# Fitting a minibinder to a Snodgrassella Cro/CI family regulator

The surface covered by this binder was mostly helical, with aliphatic and aromatic side chains lying among polar and charged ones. It belongs to our target, a Cro/CI family transcriptional regulator from Snodgrassella.

The target sequence: MDLKSYLESKPRGEAKRLADAIKDHPSNISLWKSGRKSVPPYKCSLIQLVTNGAVTRKDLRPLDYRKHWPELEDAHDDN

The 80-residue starting minibinder: GIIDLEKLSEEQLSEIAKEVSKNDPMAALGIYLVTGKGKENLKNVTKYYNKLSEKEKREFLSYFSKEEKKEIIKIILKNQ

Here is the predicted structure of the unmutated complex.
């Protein structure tokens, strides 16, 4: 689930709770939600962890996740 | 809900960091930084940092302030 959909599906204040859990500012959560700022690879991993996998590293960096986490390139079943 | 990593014991954090470090040593380091448990776990912090490539080390450190970098490097040097 992408970050925007995740946050919109939750009660008001989830963005602040996420920011607090990963020791970041709510303004960064807002910028990441809108796509105005890229989520750092380190924070992608923390977000995946604290959301119990609801928002994945791949969800947060869909265009370049293979560059940061090469093991995810082989995550789907091959023919 | 959001998992509160600060509510976990040091043993639970160590087990989670070990599992996470298998594929994401940057996240394992992040667990210790977010919880403030780095200096209680200096050997693990050093181990996970040393799993990073030089490019990954630079990228990881670039996300921290100057003061935070000094503390991270101090922890690493203390355990080498």
């Amino acid at each position: 689930m992408d970050l925007k959909s995740y946050l919109e599906s939750k009660p008001r204040g989830e963005a602040k709770r996420l920011a607090d859990a990963i020791k970041d500012h709510p303004s960064n959560i807002s910028l990441w939600k809108s796509g105005r700022k890229s989520v750092p690879p380190y924070k992608c991993s923390l977000i995946q962890l604290v959301t119990n996998g609801a928002v994945t590293r791949k969800d947060l960096r869909p265009l370049d996740y293979r560059k940061h986490w090469p093991e995810l390139e082989d995550a789907h079943d091959d023919n | 809900g959001i998992i509160d990593l600060e509510k976990l014991s040091e043993e639970q954090l160590s087990e989670i960091a070990k599992e996470v470090s298998k594929n994401d040593p940057m996240a394992a380091l992040g667990i210790y930084l977010v919880t403030g448990k780095g200096k209680e776990n200096l050997k693990n912090v050093t181990k996970y940092y040393n799993k990073l490539s030089e490019k990954e080390k630079r990228e990881f450190l670039s996300y921290f302030s100057k003061e935070e970098k000094k503390e991270i490097i101090k922890i690493i040097l203390k355990n080498q």

Every structure and binding effect here was computed, so however believable they seem, none was measured. Each design was made from the best so far, the parent sequence. Edited residues are always the binder's, and the partners they touch are the target's.

## 1. Positions 31 and 64

We begin with lysine in place of Ile31, which lay against Leu49, and valine in place of Phe64, which lay against Tyr42. The design scored far below the start and had no reliable pose. Burying a charge or removing an aromatic contact could each explain that.

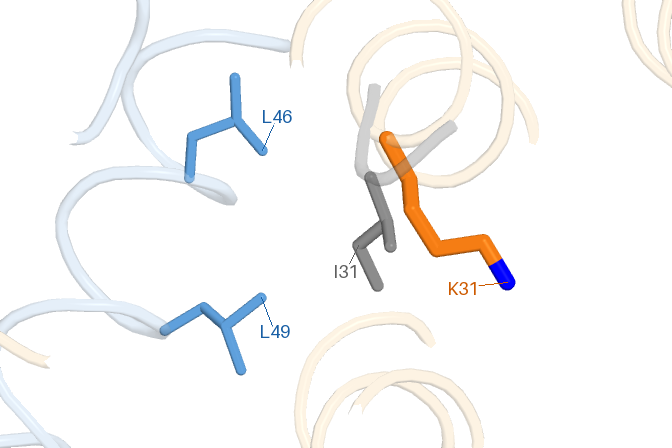
Lysine in place of Ile31 near target Leu46 and Leu49, with the old side chain gray, the new one orange and target residues blue. Dashes in these pictures mark polar contacts in a single prediction; the text goes by what most predictions agree on, which may be fewer bonds.

## 2. Positions 27 and 31

Next came serine in place of Ala27, which grazed Ser45 and Leu46, and valine in place of Ile31, the partner of Leu49. This pair scored below the parent sequence. Its placement was uncertain, perhaps because both edits reduced the second helix's hydrophobic surface.

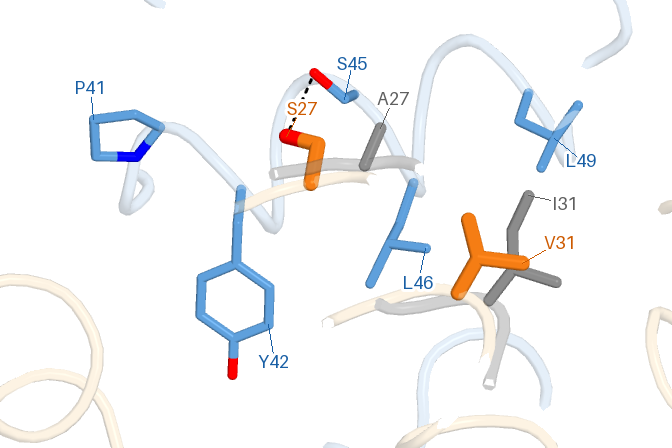
Serine in place of Ala27 and valine in place of Ile31, near target Ser45, Leu46 and Leu49.

## 3. Positions 26 and 42

Glutamine went in place of Met26, which brushed Tyr42, and glutamate in place of the binder's Leu42, which had no lasting partner. The result scored above the parent sequence, and both edits were kept. Gln26 now rested on the target's Tyr42, while binder Tyr63 lost that contact. The new packing may have helped, but neither edit was tested alone.

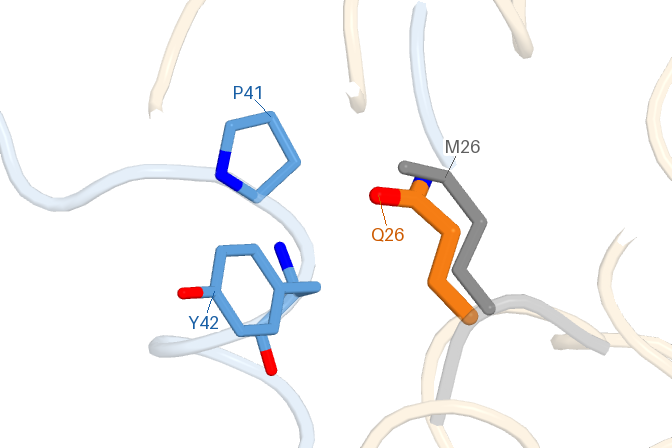
Glutamine in place of Met26, beside target Pro41 and Tyr42.

## 4. Positions 2 and 30

This design had glutamine in place of Ile2, which nestled against Glu14, Leu18 and Val50, and valine in place of Gly30, which skimmed Tyr42 and Leu46. It scored far below the parent sequence, with no dependable pose. A lost hydrophobic anchor or crowding at position 30 could be responsible.

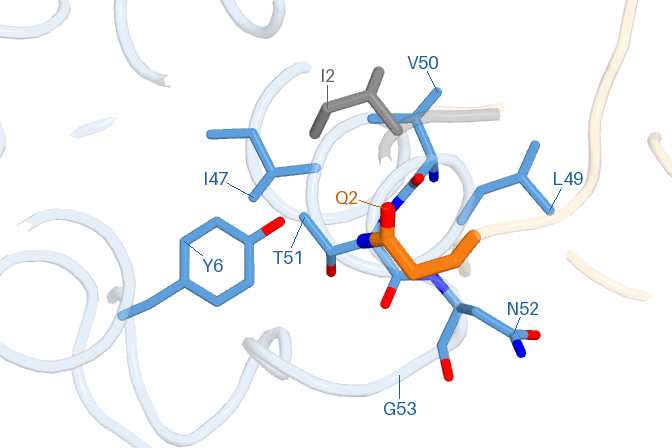
Glutamine in place of Ile2, laid onto the earlier pose near target Tyr6 and Val50.

## 5. Positions 3 and 20

Ile3 touched Val50 and Asn52 and shared a backbone hydrogen bond with Val50, whereas Val20 had no steady partner. With leucine in place of Ile3 and isoleucine in place of Val20, the design scored above the parent sequence and replaced it. Leu3 retained both Val50 interactions, and binder Glu59 gained a hydrogen bond to His68. Either edit might deserve the credit.

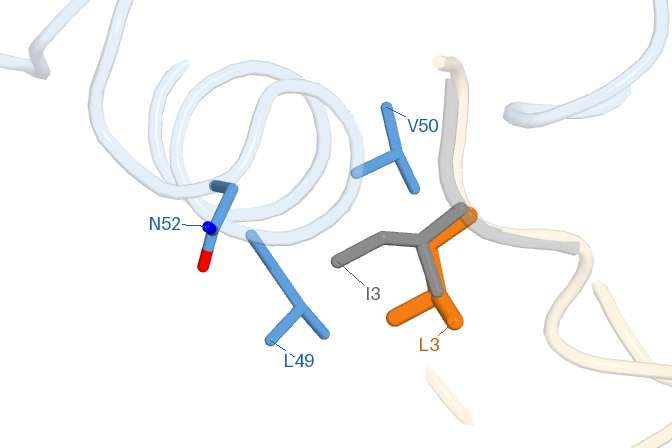
Leucine in place of Ile3, near target Leu49, Val50 and Asn52.

## 6. Positions 34 and 63

Now consider glycine in place of Val34, which met Ile22 and Lys23, and alanine in place of Tyr63, which covered Pro40 and Pro41. Together they scored far below the parent sequence. No convincing pose emerged, plausibly because packing was stripped from two patches at once.

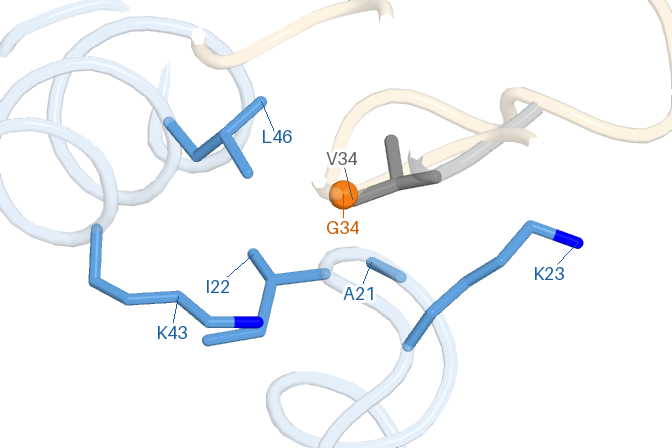
Glycine in place of Val34, near target Ile22, Lys23 and Leu46.

## 7. Positions 24 and 27

Binder Asp24 hydrogen-bonded to Ser45 and Trp69 and formed a salt bridge with Arg57, while Ala27 grazed Ser45 and Leu46. Asparagine in place of Asp24, with isoleucine in place of Ala27, scored far below the parent sequence. The binder sat differently, both new residues merely brushing Leu49. Lost charge or added bulk may have displaced it.

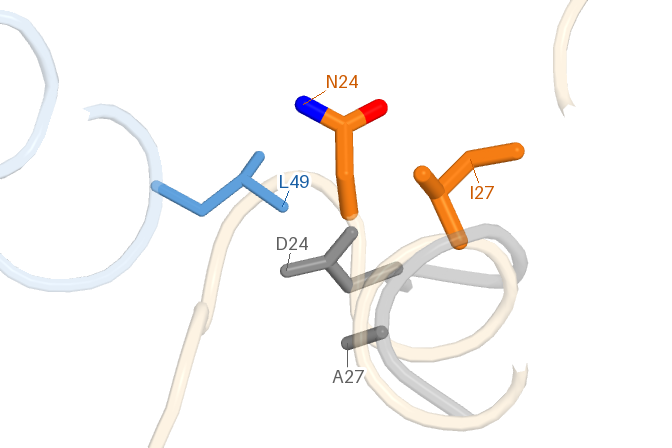
Asparagine in place of Asp24 and isoleucine in place of Ala27 near target Leu49, with the old binder laid onto the new pose.

## 8. Position 30

Here the sole edit was isoleucine in place of Gly30, which lightly touched Tyr42 and Leu46. The design scored far below the parent sequence and could not be placed confidently. The helix probably approached the target too closely to admit a bulky side chain.

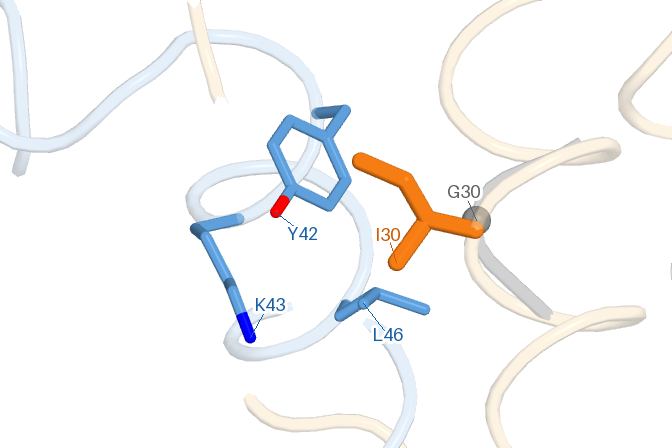
Isoleucine in place of Gly30, laid onto the earlier pose near target Tyr42, Lys43 and Leu46.

## 9. Positions 5 and 27

Tryptophan went in place of Leu5, which contacted Leu49 and Val50, and aspartate in place of Ala27, beside Ser45 and Leu46. The combination scored far below the parent sequence. Trp5 kept those partners and hydrogen-bonded to Ala21's backbone. Asp27 engaged Ser45, Trp69 and Arg57, but binder Asp24 lost its bonds to Ser45 and Arg57, and binder Glu6 its bridge to Lys23. The two aspartates may have competed for one site.

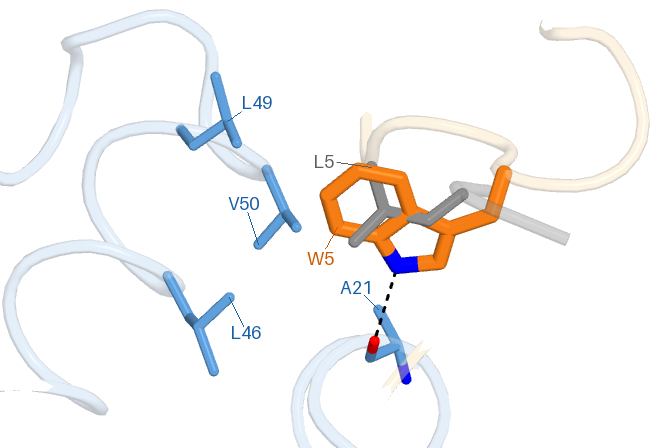
Tryptophan in place of Leu5, near target Ala21, Leu49 and Val50.

## 10. Positions 24 and 64

What about glutamate in place of Asp24, the partner of Ser45, Arg57 and Trp69, with alanine in place of Phe64, against Tyr42? This scored about level with the parent sequence and was not adopted. Glu24 held all three partners, suggesting that charge mattered more than length. Ala64 scarcely reached Tyr42, but binder Tyr63 and Glu68 gained contacts there, possibly compensating.

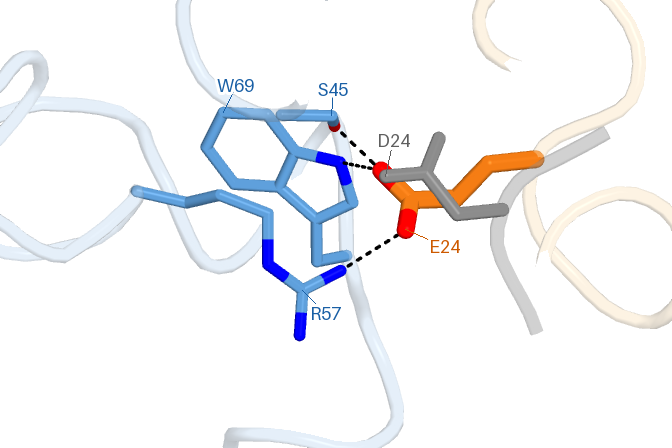
Glutamate in place of Asp24, with target Ser45, Arg57 and Trp69.

## 11. Position 3

Leu3 met Val50 through both backbone and side chain. Methionine in place of Leu3 scored roughly even with the parent sequence, which stayed. Met3 preserved those interactions and also reached Leu49, without evident benefit.

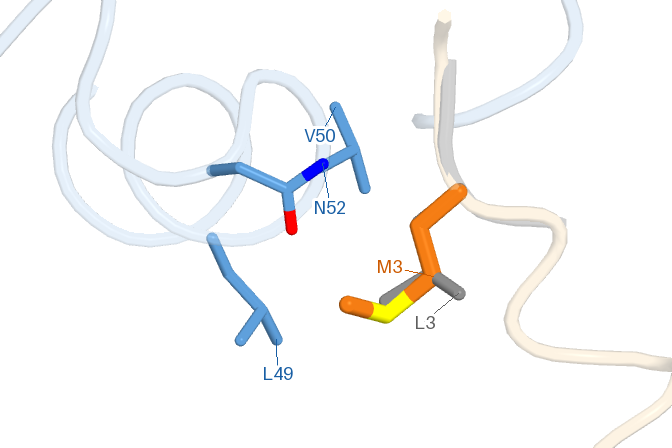
Methionine in place of Leu3, near target Leu49, Val50 and Asn52.

## 12. Position 24

Then came lysine in place of Asp24, facing Ser45, Arg57 and Trp69. It scored far below the parent sequence and gave no trustworthy pose. A positive charge probably repelled Arg57, which fits the earlier glutamate and asparagine designs in suggesting that this site favored an acid.

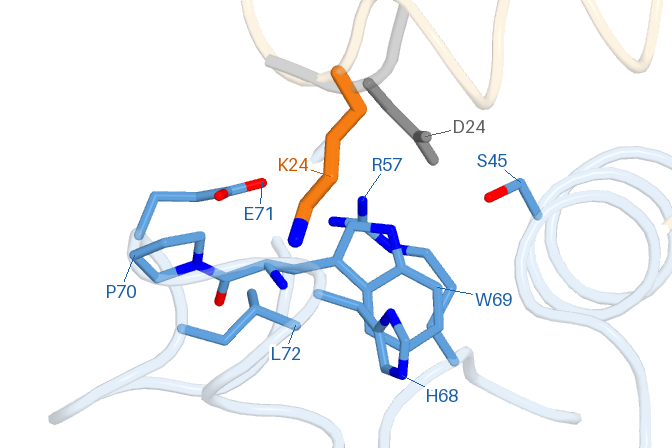
Lysine in place of Asp24, laid onto the earlier pose near target Ser45, Arg57 and Trp69.

## 13. Positions 3 and 27

Phenylalanine in place of Leu3, against Val50, accompanied serine in place of Ala27, beside Ser45 and Leu46. The design scored below the parent sequence. Phe3 held Val50 and Ser27 hydrogen-bonded to Ser45, but binder Ile16 lost Leu49 and binder Glu59 lost His68. Both Ser27 designs had fallen short, hinting that polarity was unwelcome there, though each carried another edit.

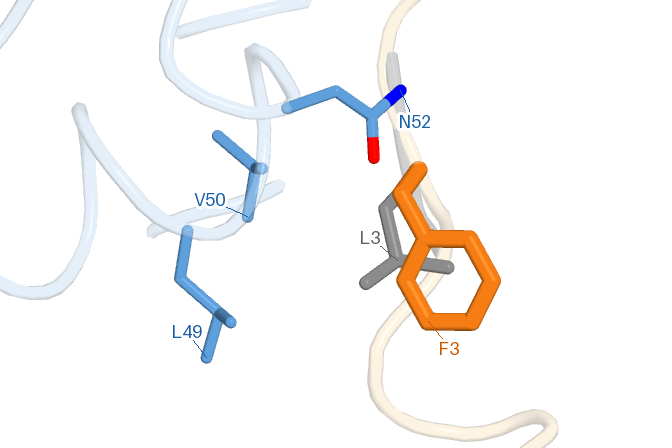
Phenylalanine in place of Leu3, near target Leu49, Val50 and Asn52.

## 14. Positions 6 and 29

Lysine went in place of Glu6, which formed a salt bridge with Lys23, and isoleucine in place of Leu29, which had no stable partner. The pair scored above the parent sequence and was carried forward. The bridge vanished and Lys6 only grazed Asp20, while binder Tyr63 regained Tyr42. That bridge was apparently dispensable, but the contacts did not clearly explain the gain.

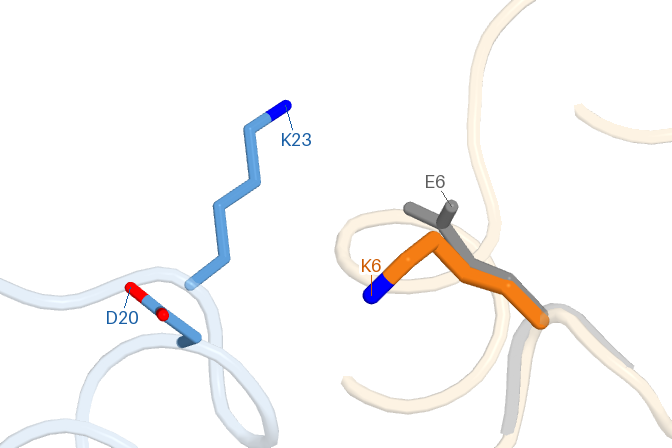
Lysine in place of Glu6, near target Asp20 and Lys23.

## 15. Position 35

This design put alanine in place of Thr35, which made no steady target contact. Scoring above the parent sequence, it took over that role. Ala35 also lacked a partner, but binder Ile20 and Asp24 settled against Ser45 and binder Ala27 against Tyr42, while binder Leu5 left Val50. Alanine suits helices and may have adjusted how this one sat.

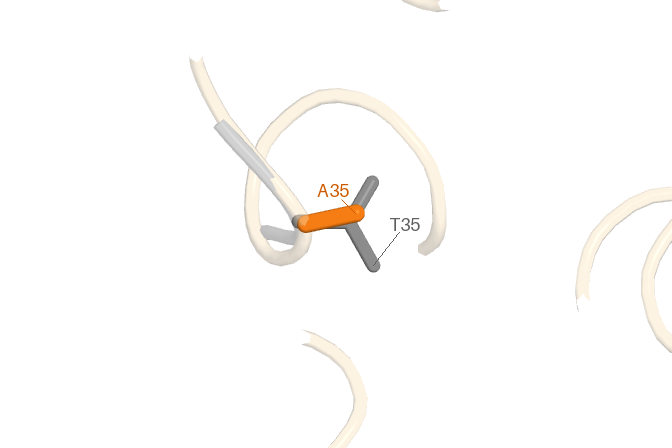
Alanine in place of Thr35, with no target residue close enough to draw.

## 16. Positions 30 and 33

Phenylalanine in place of Gly30, which skimmed Tyr42 and Leu46, came with glutamate in place of Leu33, which brushed Lys23. The result scored far below the parent sequence, its pose unresolved. Crowding at position 30 again seemed likely, although the glutamate may have contributed.

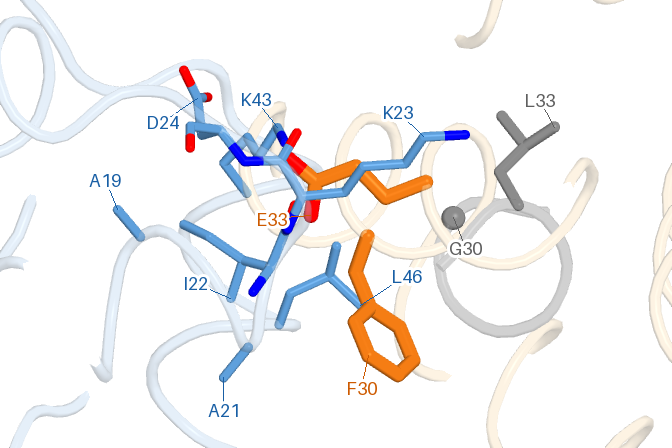
Phenylalanine in place of Gly30 and glutamate in place of Leu33, laid onto the earlier pose near target Lys23, Lys43 and Leu46.

## What the predictions favored

Design 15 was the best overall, scoring far above the start with a confidently predicted interface. It carried the new residues Leu3, Lys6, Ile20, Gln26, Ile29, Ala35 and Glu42.

Its sequence: GILDLKKLSEEQLSEIAKEISKNDPQAAIGIYLVAGKGKENEKNVTKYYNKLSEKEKREFLSYFSKEEKKEIIKIILKNQ

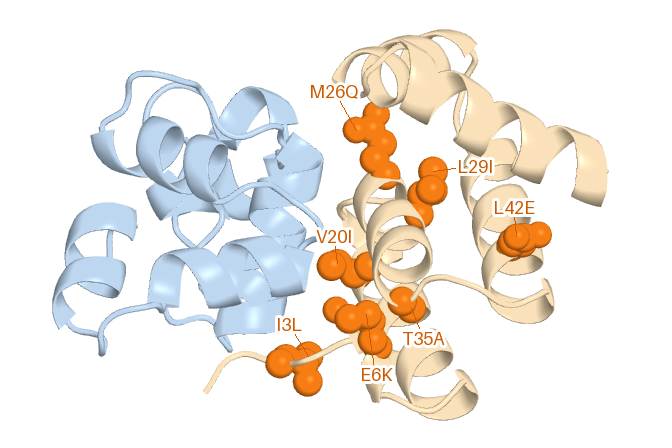
The final complex, with the target pale blue, the binder pale orange and side chains that differ from the start as orange spheres.

The predictions favored aliphatic side chains over the target's hydrophobic patches: binder Ile2 against Leu18 and Val50, binder Leu3, Ile16 and Ile31 around Leu49, and binder Val34 on Ile22. Position 3 also supplied a backbone hydrogen bond to Val50 and tolerated methionine. The binder's aromatic Phe60, Tyr63 and Phe64 gathered around the target's Tyr42, although Phe64 appeared replaceable in one paired design.

They also favored an acid at binder position 24, near target Ser45, Trp69 and Arg57, with alanine at 27 and glycine at 30. For predicted binding, the clearest things to avoid were a positive charge at 24 and bulk at 30. Less certainly, because those edits came in pairs, the predictions argued against larger or polar residues at 27 and against shrinking the hydrophobic contacts at 2, 31, 34 and 63 or making them polar.